# Side-chain swaps in a minibinder against a Nitrospirota protein-disulfide isomerase

## Sequences and site

The target was a protein-disulfide isomerase from Nitrospirota, possibly a single domain of it, with the sequence: MRILLMLILAVSYFASGEPASGGQLFSPSPAFASGSCDTDCVKCHTISTEEVRNILAKIKAPDAKILKMQMSPARGLWEVSIDNKGQRGLFYVDFSKKYLISGSIIEVNAAINKTKERLDALNRDRRINRSLIPLKDALILGDKKAANKVIVFTDPDCPFCSKLHEEIKKVVEKRKDVAFYIKLFPLTKLHPDAYWKSKSIICEKSLKLLEDNFEKKPIPKPSCETGVIDRNIKLAGSLGISGTPTSIMPDGSVLTGSLPADKFIELIDSAKKKGAKK

The starting design was a helical minibinder of 92 residues: SEKEERIRKIAKIYAYEFLNIPPTPQSHQNFFASLLDFLTENFTKEQAEIFSDYFKEFVRSSSSLNLPQEEKDELLEDFEYIVKKRYEYKNQ

Co-folded model of the target and the binder:
């Protein structure tokens, strides 16, 4: 039951579209039977924000913001992107508007998850005001004088954070104009030891302790009392950051997850060239 | 047993849901957080272990273009650790 609320789209148990009443729509359009609709579905099929609002209300997300509505990669489906209290997601609605579909569309030939691509792009369109993020207590990887500062929210027990850390070390080796400011953000609901580990690491302000922990080496108990970790958790929540790793680029754009170093560099350079990125 | 068969059916539903969410760290982390709440509210430690064994079996045995086997193994390893830790903390 609660698992369906992780993706509001999984609460489709009672979501069904209302068929139009018959008499007012007395002539089925030839477009429903015409081959002309087969090549340009927008000519014969539409979906309105009001119709999507009705669907959202029925699946218990009436306050979600509609970010975008467009054709899905698969014919016969509309793609609806939403922001629900800072969490961005998408779902599909069939052209009859009777069914909501939660899941992934995978391009068969290339084995590419198109849904993931769209969700990643949707998250990159977010902008976070970087002036709201104190950097004084961050762990610094690279030169603090670097022109390009990337902020990374990291959980010391998150495997994806460990993978990203290996890649961003390669980035600073290749690019002396890039530095990473690491804000420890333990996902205490998932990783109960991450909180005390984060305190230990920040008490020493030690990248080495963070790296030791990523390598599964023991680290000491916290050597001080500090409010930094509690403030980081509260800060992440206020910014709509709900997962790790989360990177905030120099232009405030948001990346989630790990990327190879070369791809990360491409995105840093694209962030500096506003409007040049597709 | 009837109790184990019920657990197996529930694990199959959750495995299906897991394989159909977008394969992003945030989606997986949100899924596991919600699943942990469900387990601790409804299952004893022993029942959660039975659930976890079936959940892993169903995830591993599914063909998925979404998640290469290596990524499945990493996620399931993390899930197993997370469940173990949640039940250790529940008894405190």
């Amino acid at each position: 039951m609660r698992i369906l609320l992780m993706l509001i789209l999984a609460v489709s148990y009672f979501a069904s579209g209302e068929p139009a009443s018959g008499g007012q729509l007395f002539s089925p359009s030839p477009a429903f039977a015409s081959g002309s609709c087969d090549t340009d579905c927008v000519k014969c099929h539409t979906i309105s924000t009001e119709e999507v609002r009705n669907i959202l209300a029925k699946i218990k997300a009436p306050d979600a913001k509609i970010l975008k509505m467009q054709m899905s990669p698969a014919r016969g489906l509309w793609e609806v992107s939403i922001d629900n209290k800072g969490q961005r997601g998408l779902f599909y609605v069939d052209f009859s508007k009777k069914y909501l579909i939660s899941g992934s569309i995978i391009e068969v030939n290339a084995a590419i998850n198109k849904t993931k691509e769209r969700l990643d792009a949707l998250n990159r369109d977010r902008r976070i005001n970087r002036s709201l993020i104190p950097l004084k207590d961050a762990l610094i990887l690279g030169d603090k004088k670097a022109a390009n500062k990337v902020i990374v929210f990291t959980d010391p027990d998150c495997p994806f954070c460990s993978k990203l850390h290996e890649e961003i070390k390669k980035v600073v080796e290749k690019r002396k104009d890039v530095a990473f400011y690491i804000k420890l953000f333990p996902l205490t609901k998932l990783h109960p030891d991450a909180y005390w580990k984060s305190k230990s690491i920040i008490c020493e302000k030690s990248l080495k302790l963070l790296e030791d922990n990523f390598e599964k080496k023991p680290i000491p108990k916290p050597s001080c009392e500090t409010g930094v970790i509690d403030r980081n958790i509260k800060l992440a929540g206020s910014l709509g950051i709900s997962g790790t790793p989360t990177s905030i680029m120099p232009d405030g754009s948001v990346l989630t997850g790990s990327l190879p170093a070369d791809k990360f560099i491409e995105l840093i350079d694209s962030a500096k060239k506003k409007g040049a990125k597709k | 047993s009837e109790k184990e068969e019920r657990i197996r059916k529930i694990a199959k539903i959750y495995a299906y849901e897991f394989l159909n969410i977008p394969p992003t760290p945030q989606s997986h982390q949100n899924f596991f957080a919600s699943l942990l709440d469900f387990l601790t509210e409804n299952f004893t430690k022993e029942q959660a272990e039975i659930f976890s064994d079936y959940f892993k079996e169903f995830v591993r045995s599914s063909s998925s273009l979404n998640l290469p086997q290596e990524e499945k193994d990493e996620l399931l390893e993390d899930f197993e650790y997370i469940v173990k830790k949640r039940y250790e903390y529940k008894n405190q």

The site centered on the target's Pro159 and Phe160 and on a neighboring loop bearing Leu187, Lys189, Leu190, His191 and Pro192. It extended to Gly243 and Thr244, to the region from Ser104 to Leu119, and to the target's N-terminal helix. The binder covered this surface mainly with helices 2 and 4, assisted by helix 1 and two loops.

All structures and binding outcomes described here were computational estimates, and none was measured experimentally. Each mutant carried one swap and was compared with the template, meaning the best design up to that point.

## The loop before helix 4, and helix 2

The Leu65Phe swap was predicted to leave binding about the same, and the template was unchanged. In this binder loop, leucine had rested against the target's Ile106, whereas phenylalanine only grazed it. The larger hydrophobic side chain thus found no additional surface to cover.

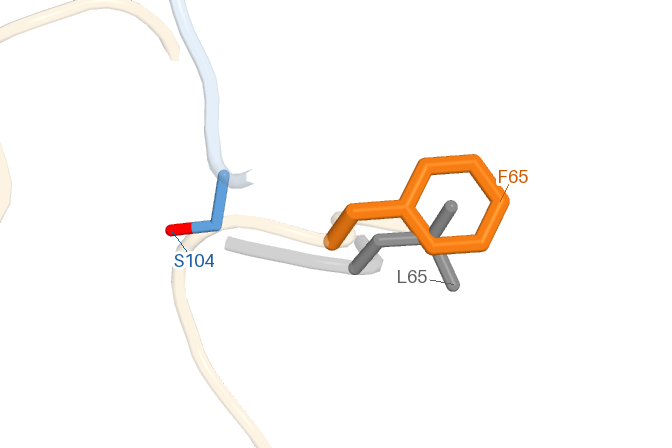
Leu65Phe near target Ser104, with the old binder superposed on the new pose, the old side chain in gray, the new one in orange and the target in blue. Only one of the repeated predictions is pictured each time, with dashes for its possible hydrogen bonds; the text follows the consensus of the predictions, so the two can differ.

Glu41Pro, in helix 2, was also computed to be neutral and was not retained. Neither residue made a persistent contact with the target. Proline lacks the backbone NH needed for helical hydrogen bonding, and the pose did shift, but with no evident cost to predicted binding.

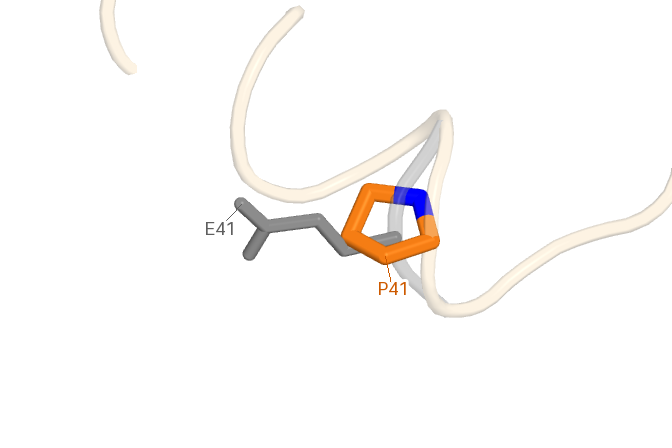
Glu41Pro, with the old binder superposed on the new pose and no target residue near enough to be drawn.

Ser27Ile, near the start of helix 2, was predicted to improve binding, and this mutant became the template. Serine had made no steady contact, and isoleucine only brushed the target's Leu119, so the larger changes lay elsewhere. As the pose shifted, binder Pro22 settled against target Gly103 and Thr115, and binder Gln29 gained a further hydrogen bond to target Thr244. Binder Asn66 lost its hydrogen bond to target Ser104, and binder Ile82 its contact with target His191. The benefit may have come more from this reseating than from the isoleucine's own packing.

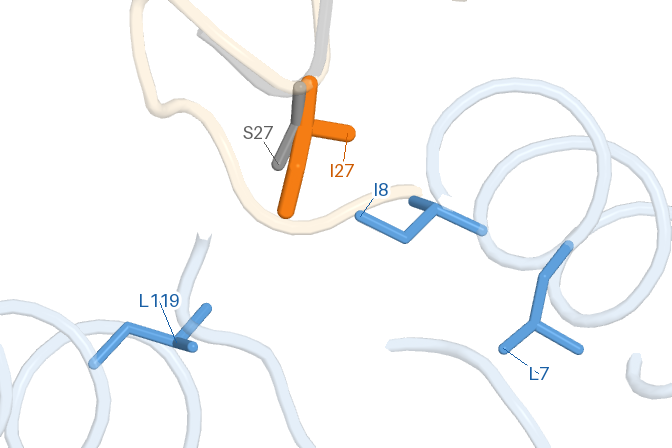
Ser27Ile with target Leu7, Ile8 and Leu119.

## Helix 4 at the target's Pro159 and His191

The Asp78Tyr swap was computed to be favorable and was carried into the template. Aspartate had lain against the target's Pro159 and hydrogen-bonded to its His191. Tyrosine preserved both interactions and also packed against His191. An aromatic ring with a hydroxyl group plausibly suited this spot because it could cover the proline and histidine rings while still offering a polar partner. Elsewhere, binder Gln29, Ala33 and Asn66 gained contacts with target Phe160, Leu190 and Ile106, respectively, although binder Tyr81 lost a hydrogen bond to target Asp193.

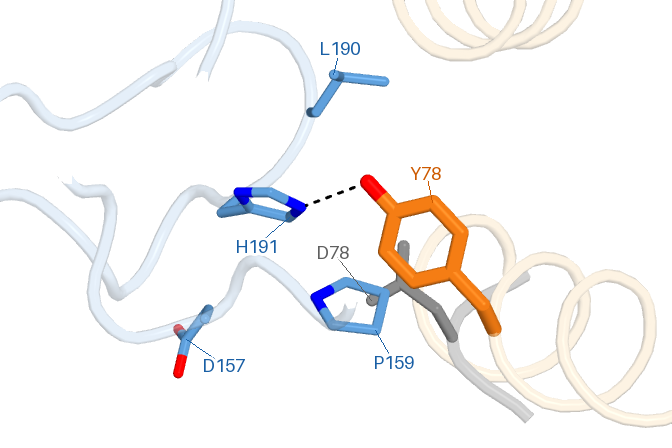
Asp78Tyr with target Asp157, Pro159, Leu190 and His191.

## Helix 1 and the target's N-terminal region

With Glu17Ala, predicted binding was essentially unchanged, so the glutamate stayed. It had touched and hydrogen-bonded to the target's Ser12, while alanine made no lasting contact. The pose moved, and binder Gln29 lost a hydrogen bond to target Thr244 as binder Asn66 lost its packing on target Ile106. The contacts did not explain why these losses were tolerated, but the bond to Ser12 appeared dispensable.

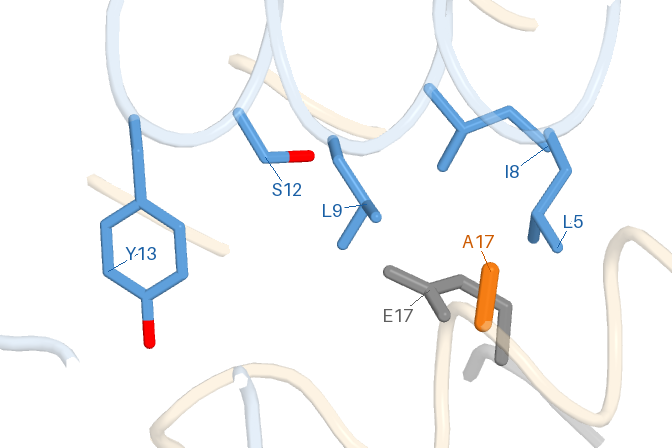
Glu17Ala with target Leu5, Ile8, Leu9, Ser12 and Tyr13.

## Helix 2 at the target's Phe160

Replacing binder His28 with tyrosine (His28Tyr) was predicted to improve binding, and the mutant was adopted as the template. Histidine had scarcely reached the target's Phe160, whereas tyrosine packed against it. The pose adjusted, and the neighboring binder Gln29 gave up its own contact with that ring. The larger, less polar aromatic side chain was probably a better cover for the hydrophobic face of the phenylalanine.

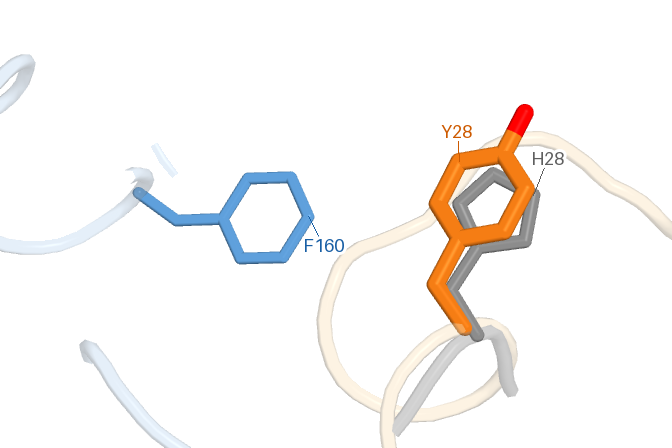
His28Tyr with target Phe160.

## Helix 4 and the target's charged residues

Tyr81Arg had no appreciable effect on computed binding and was set aside. The binder's tyrosine had made only glancing contact with target Asp157, Asp193 and Lys197. Although the aspartates might have offered arginine a partner, no salt bridge formed in the shifted pose, and the new positive charge lay near the target's Lys216. This mixture of charges seemed to offer arginine no net advantage.

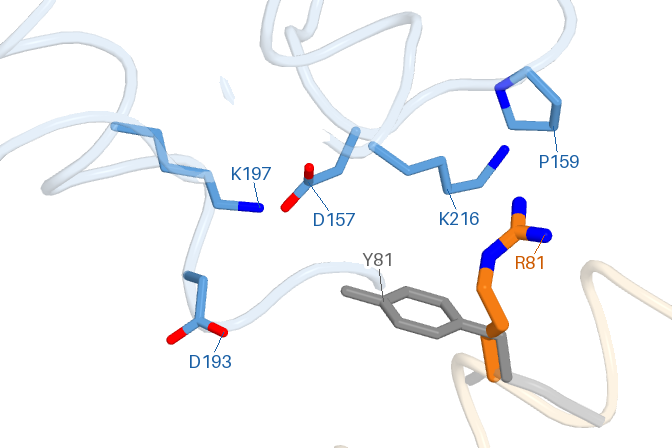
Tyr81Arg with target Asp157, Pro159, Asp193, Lys197 and Lys216.

One helical turn further on, Lys85Glu was predicted to impair binding, and the template kept its lysine. Both side chains packed against the target's Pro192, but lysine formed a salt bridge with target Asp193, whereas glutamate placed a like charge beside it. Because the packing survived, the exchange of attraction for repulsion was the likeliest cause. A new hydrogen bond from binder Gln26 to target Ser242 did not compensate.

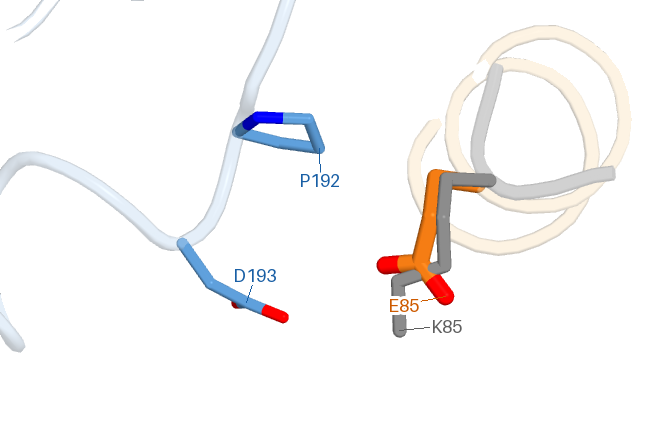
Lys85Glu with target Pro192 and Asp193.

## The center of the interface and the loop before helix 2

The Gln29Ile swap was computed to be strongly unfavorable and was discarded. From helix 2, glutamine had packed against target Leu187 and Leu190 and hydrogen-bonded to target Thr244, including its backbone. Isoleucine still touched both leucines and added target Phe160 and Gly243, but its side chain could form no hydrogen bonds. It probably left polar groups of Thr244 covered and without a partner. Wider hydrophobic contact was therefore no substitute for the amide in this model, even in largely nonpolar surroundings.

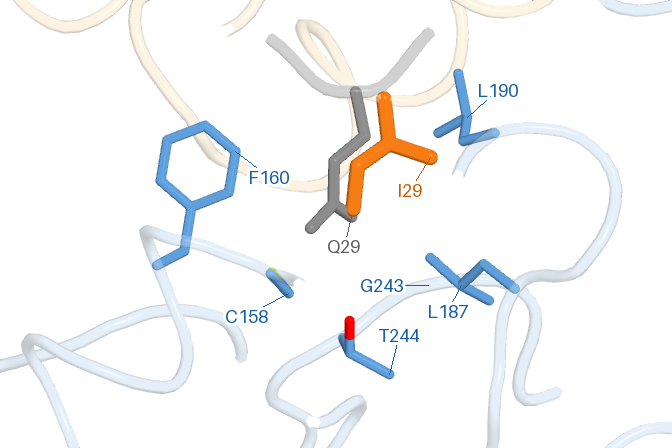
Gln29Ile with target Cys158, Phe160, Leu187, Leu190, Gly243 and Thr244.

Leu75Tyr, in helix 4, was predicted to impair binding and was not kept. Leucine and tyrosine both packed against the target's Phe160, and the only contact lost was a distant one, between binder Thr24 and target Lys116. These changes gave no clear explanation. The bulkier ring may have fitted less well beside a phenylalanine already contacted by binder Tyr28.

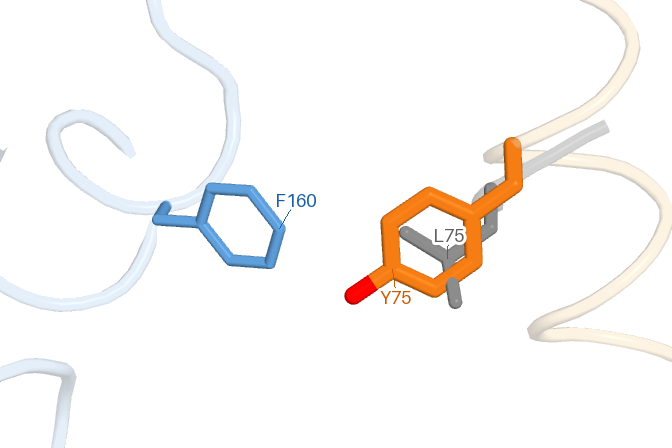
Leu75Tyr with target Phe160.

For Pro23Phe, the prediction was a severe impairment of binding, and the template again stood. Proline, in the loop before helix 2, had rested on the target's Lys116, but phenylalanine contacted target Phe160 instead, and the pose shifted. Binder Tyr28 lost its packing on Phe160, binder Thr24 its contact with Lys116, and binder Asn20 a backbone hydrogen bond to target Ser104. New hydrogen bonds from binder Asn30 to target Gln87 and from binder Asn66 to target Ser104 did not offset this. The swap may have both removed a restraint on the loop's shape and introduced a ring that competed with Tyr28.

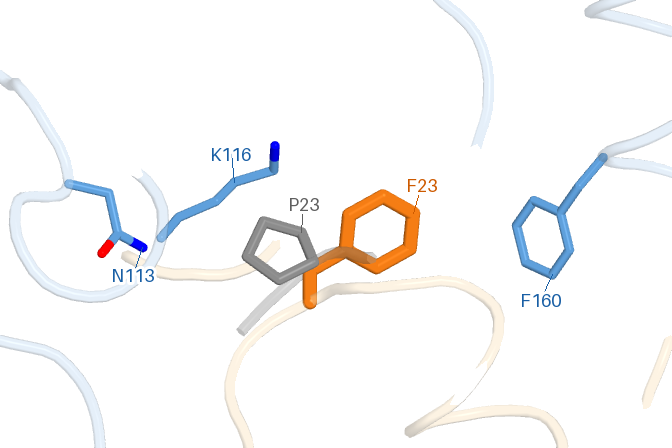
Pro23Phe with target Asn113, Lys116 and Phe160.

## Helices 1 and 2 near the target's N-terminal helix

Phe31Tyr was computed to be neutral and did not enter the template. Binder Phe31 had packed against target Ile3 and Met6 in the starting design, but it no longer held a steady contact in the template, and neither did tyrosine. Binder Gln26 gained a hydrogen bond to target Ser242, without a discernible benefit.

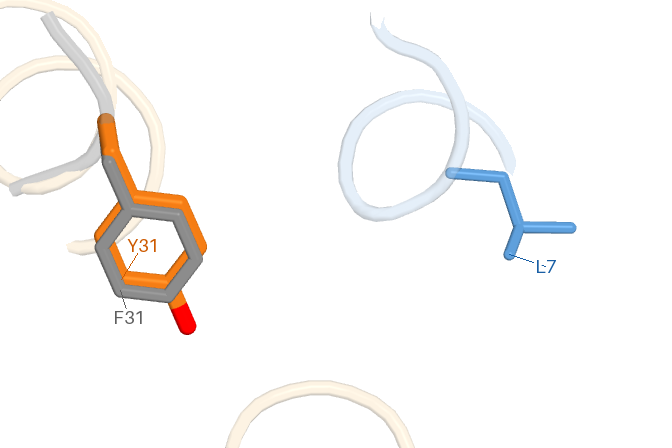
Phe31Tyr with target Leu7.

Predicted binding likewise held level with Tyr14Glu, and the tyrosine remained. In helix 1 it had packed against the target's Ile3, whereas glutamate lay against the target's Arg2 and formed a salt bridge with it. A hydrophobic contact was apparently traded for an ionic one of similar worth.

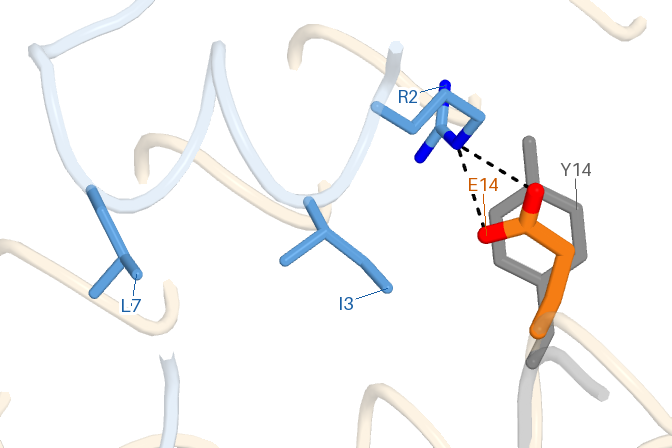
Tyr14Glu with target Arg2, Ile3 and Leu7.

## Helix 2 at the target's Lys189 and Leu190

Ala33Val was predicted to make little difference to binding and was not adopted. Alanine already touched the target's Leu190, and valine extended the contact to target Lys189. The added packing may have been too modest to matter, or may have been balanced by the lower helix propensity of valine.

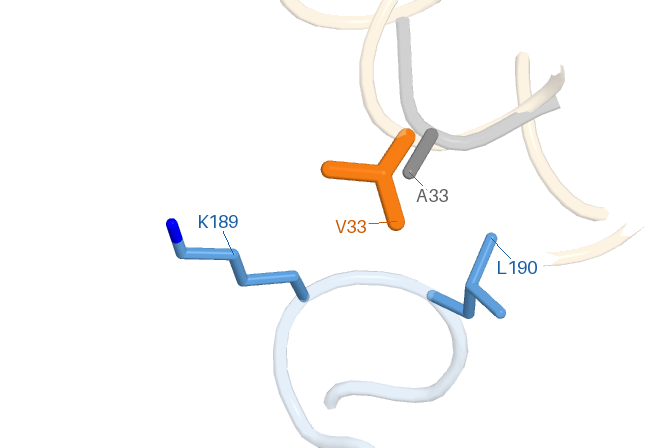
Ala33Val with target Lys189 and Leu190.

## The resulting design and the preferences of the site

The best design carried Ser27Ile, His28Tyr and Asp78Tyr. It was predicted to bind far better than the starting design, and its interface was modelled with confidence. Its sequence was: SEKEERIRKIAKIYAYEFLNIPPTPQIYQNFFASLLDFLTENFTKEQAEIFSDYFKEFVRSSSSLNLPQEEKDELLEYFEYIVKKRYEYKNQ

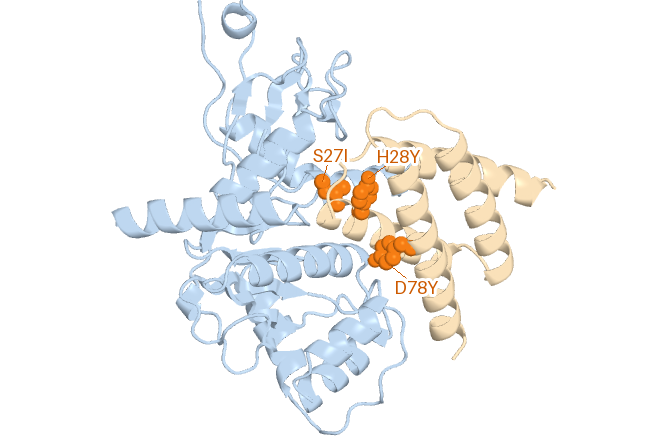
The final complex, with the target in pale blue, the binder in pale orange and the side chains that differ from the start as orange spheres.

The predictions favored a binder that combined aromatic packing with specific polar contacts. At binder position 28 they favored tyrosine against target Phe160, and at position 78 tyrosine against target Pro159 and His191. Isoleucine was preferred to serine at binder position 27, possibly through its effect on the pose. Among the original binder residues, the predictions supported glutamine at 29 for hydrogen bonding to target Thr244, a positive lysine at 85 opposite target Asp193, leucine at 75 beside target Phe160, and proline at 23 against target Lys116.

The swaps tried at binder positions 14, 17, 31, 33, 41, 65 and 81 offered no predicted gain. The predictions argued against a purely hydrophobic side chain at 29, a negative charge at 85, and further aromatic rings approaching the target's Phe160 from 23 or 75. Overall, they favored added bulk where it completed a loose contact while preserving the polar interactions that anchored the binder.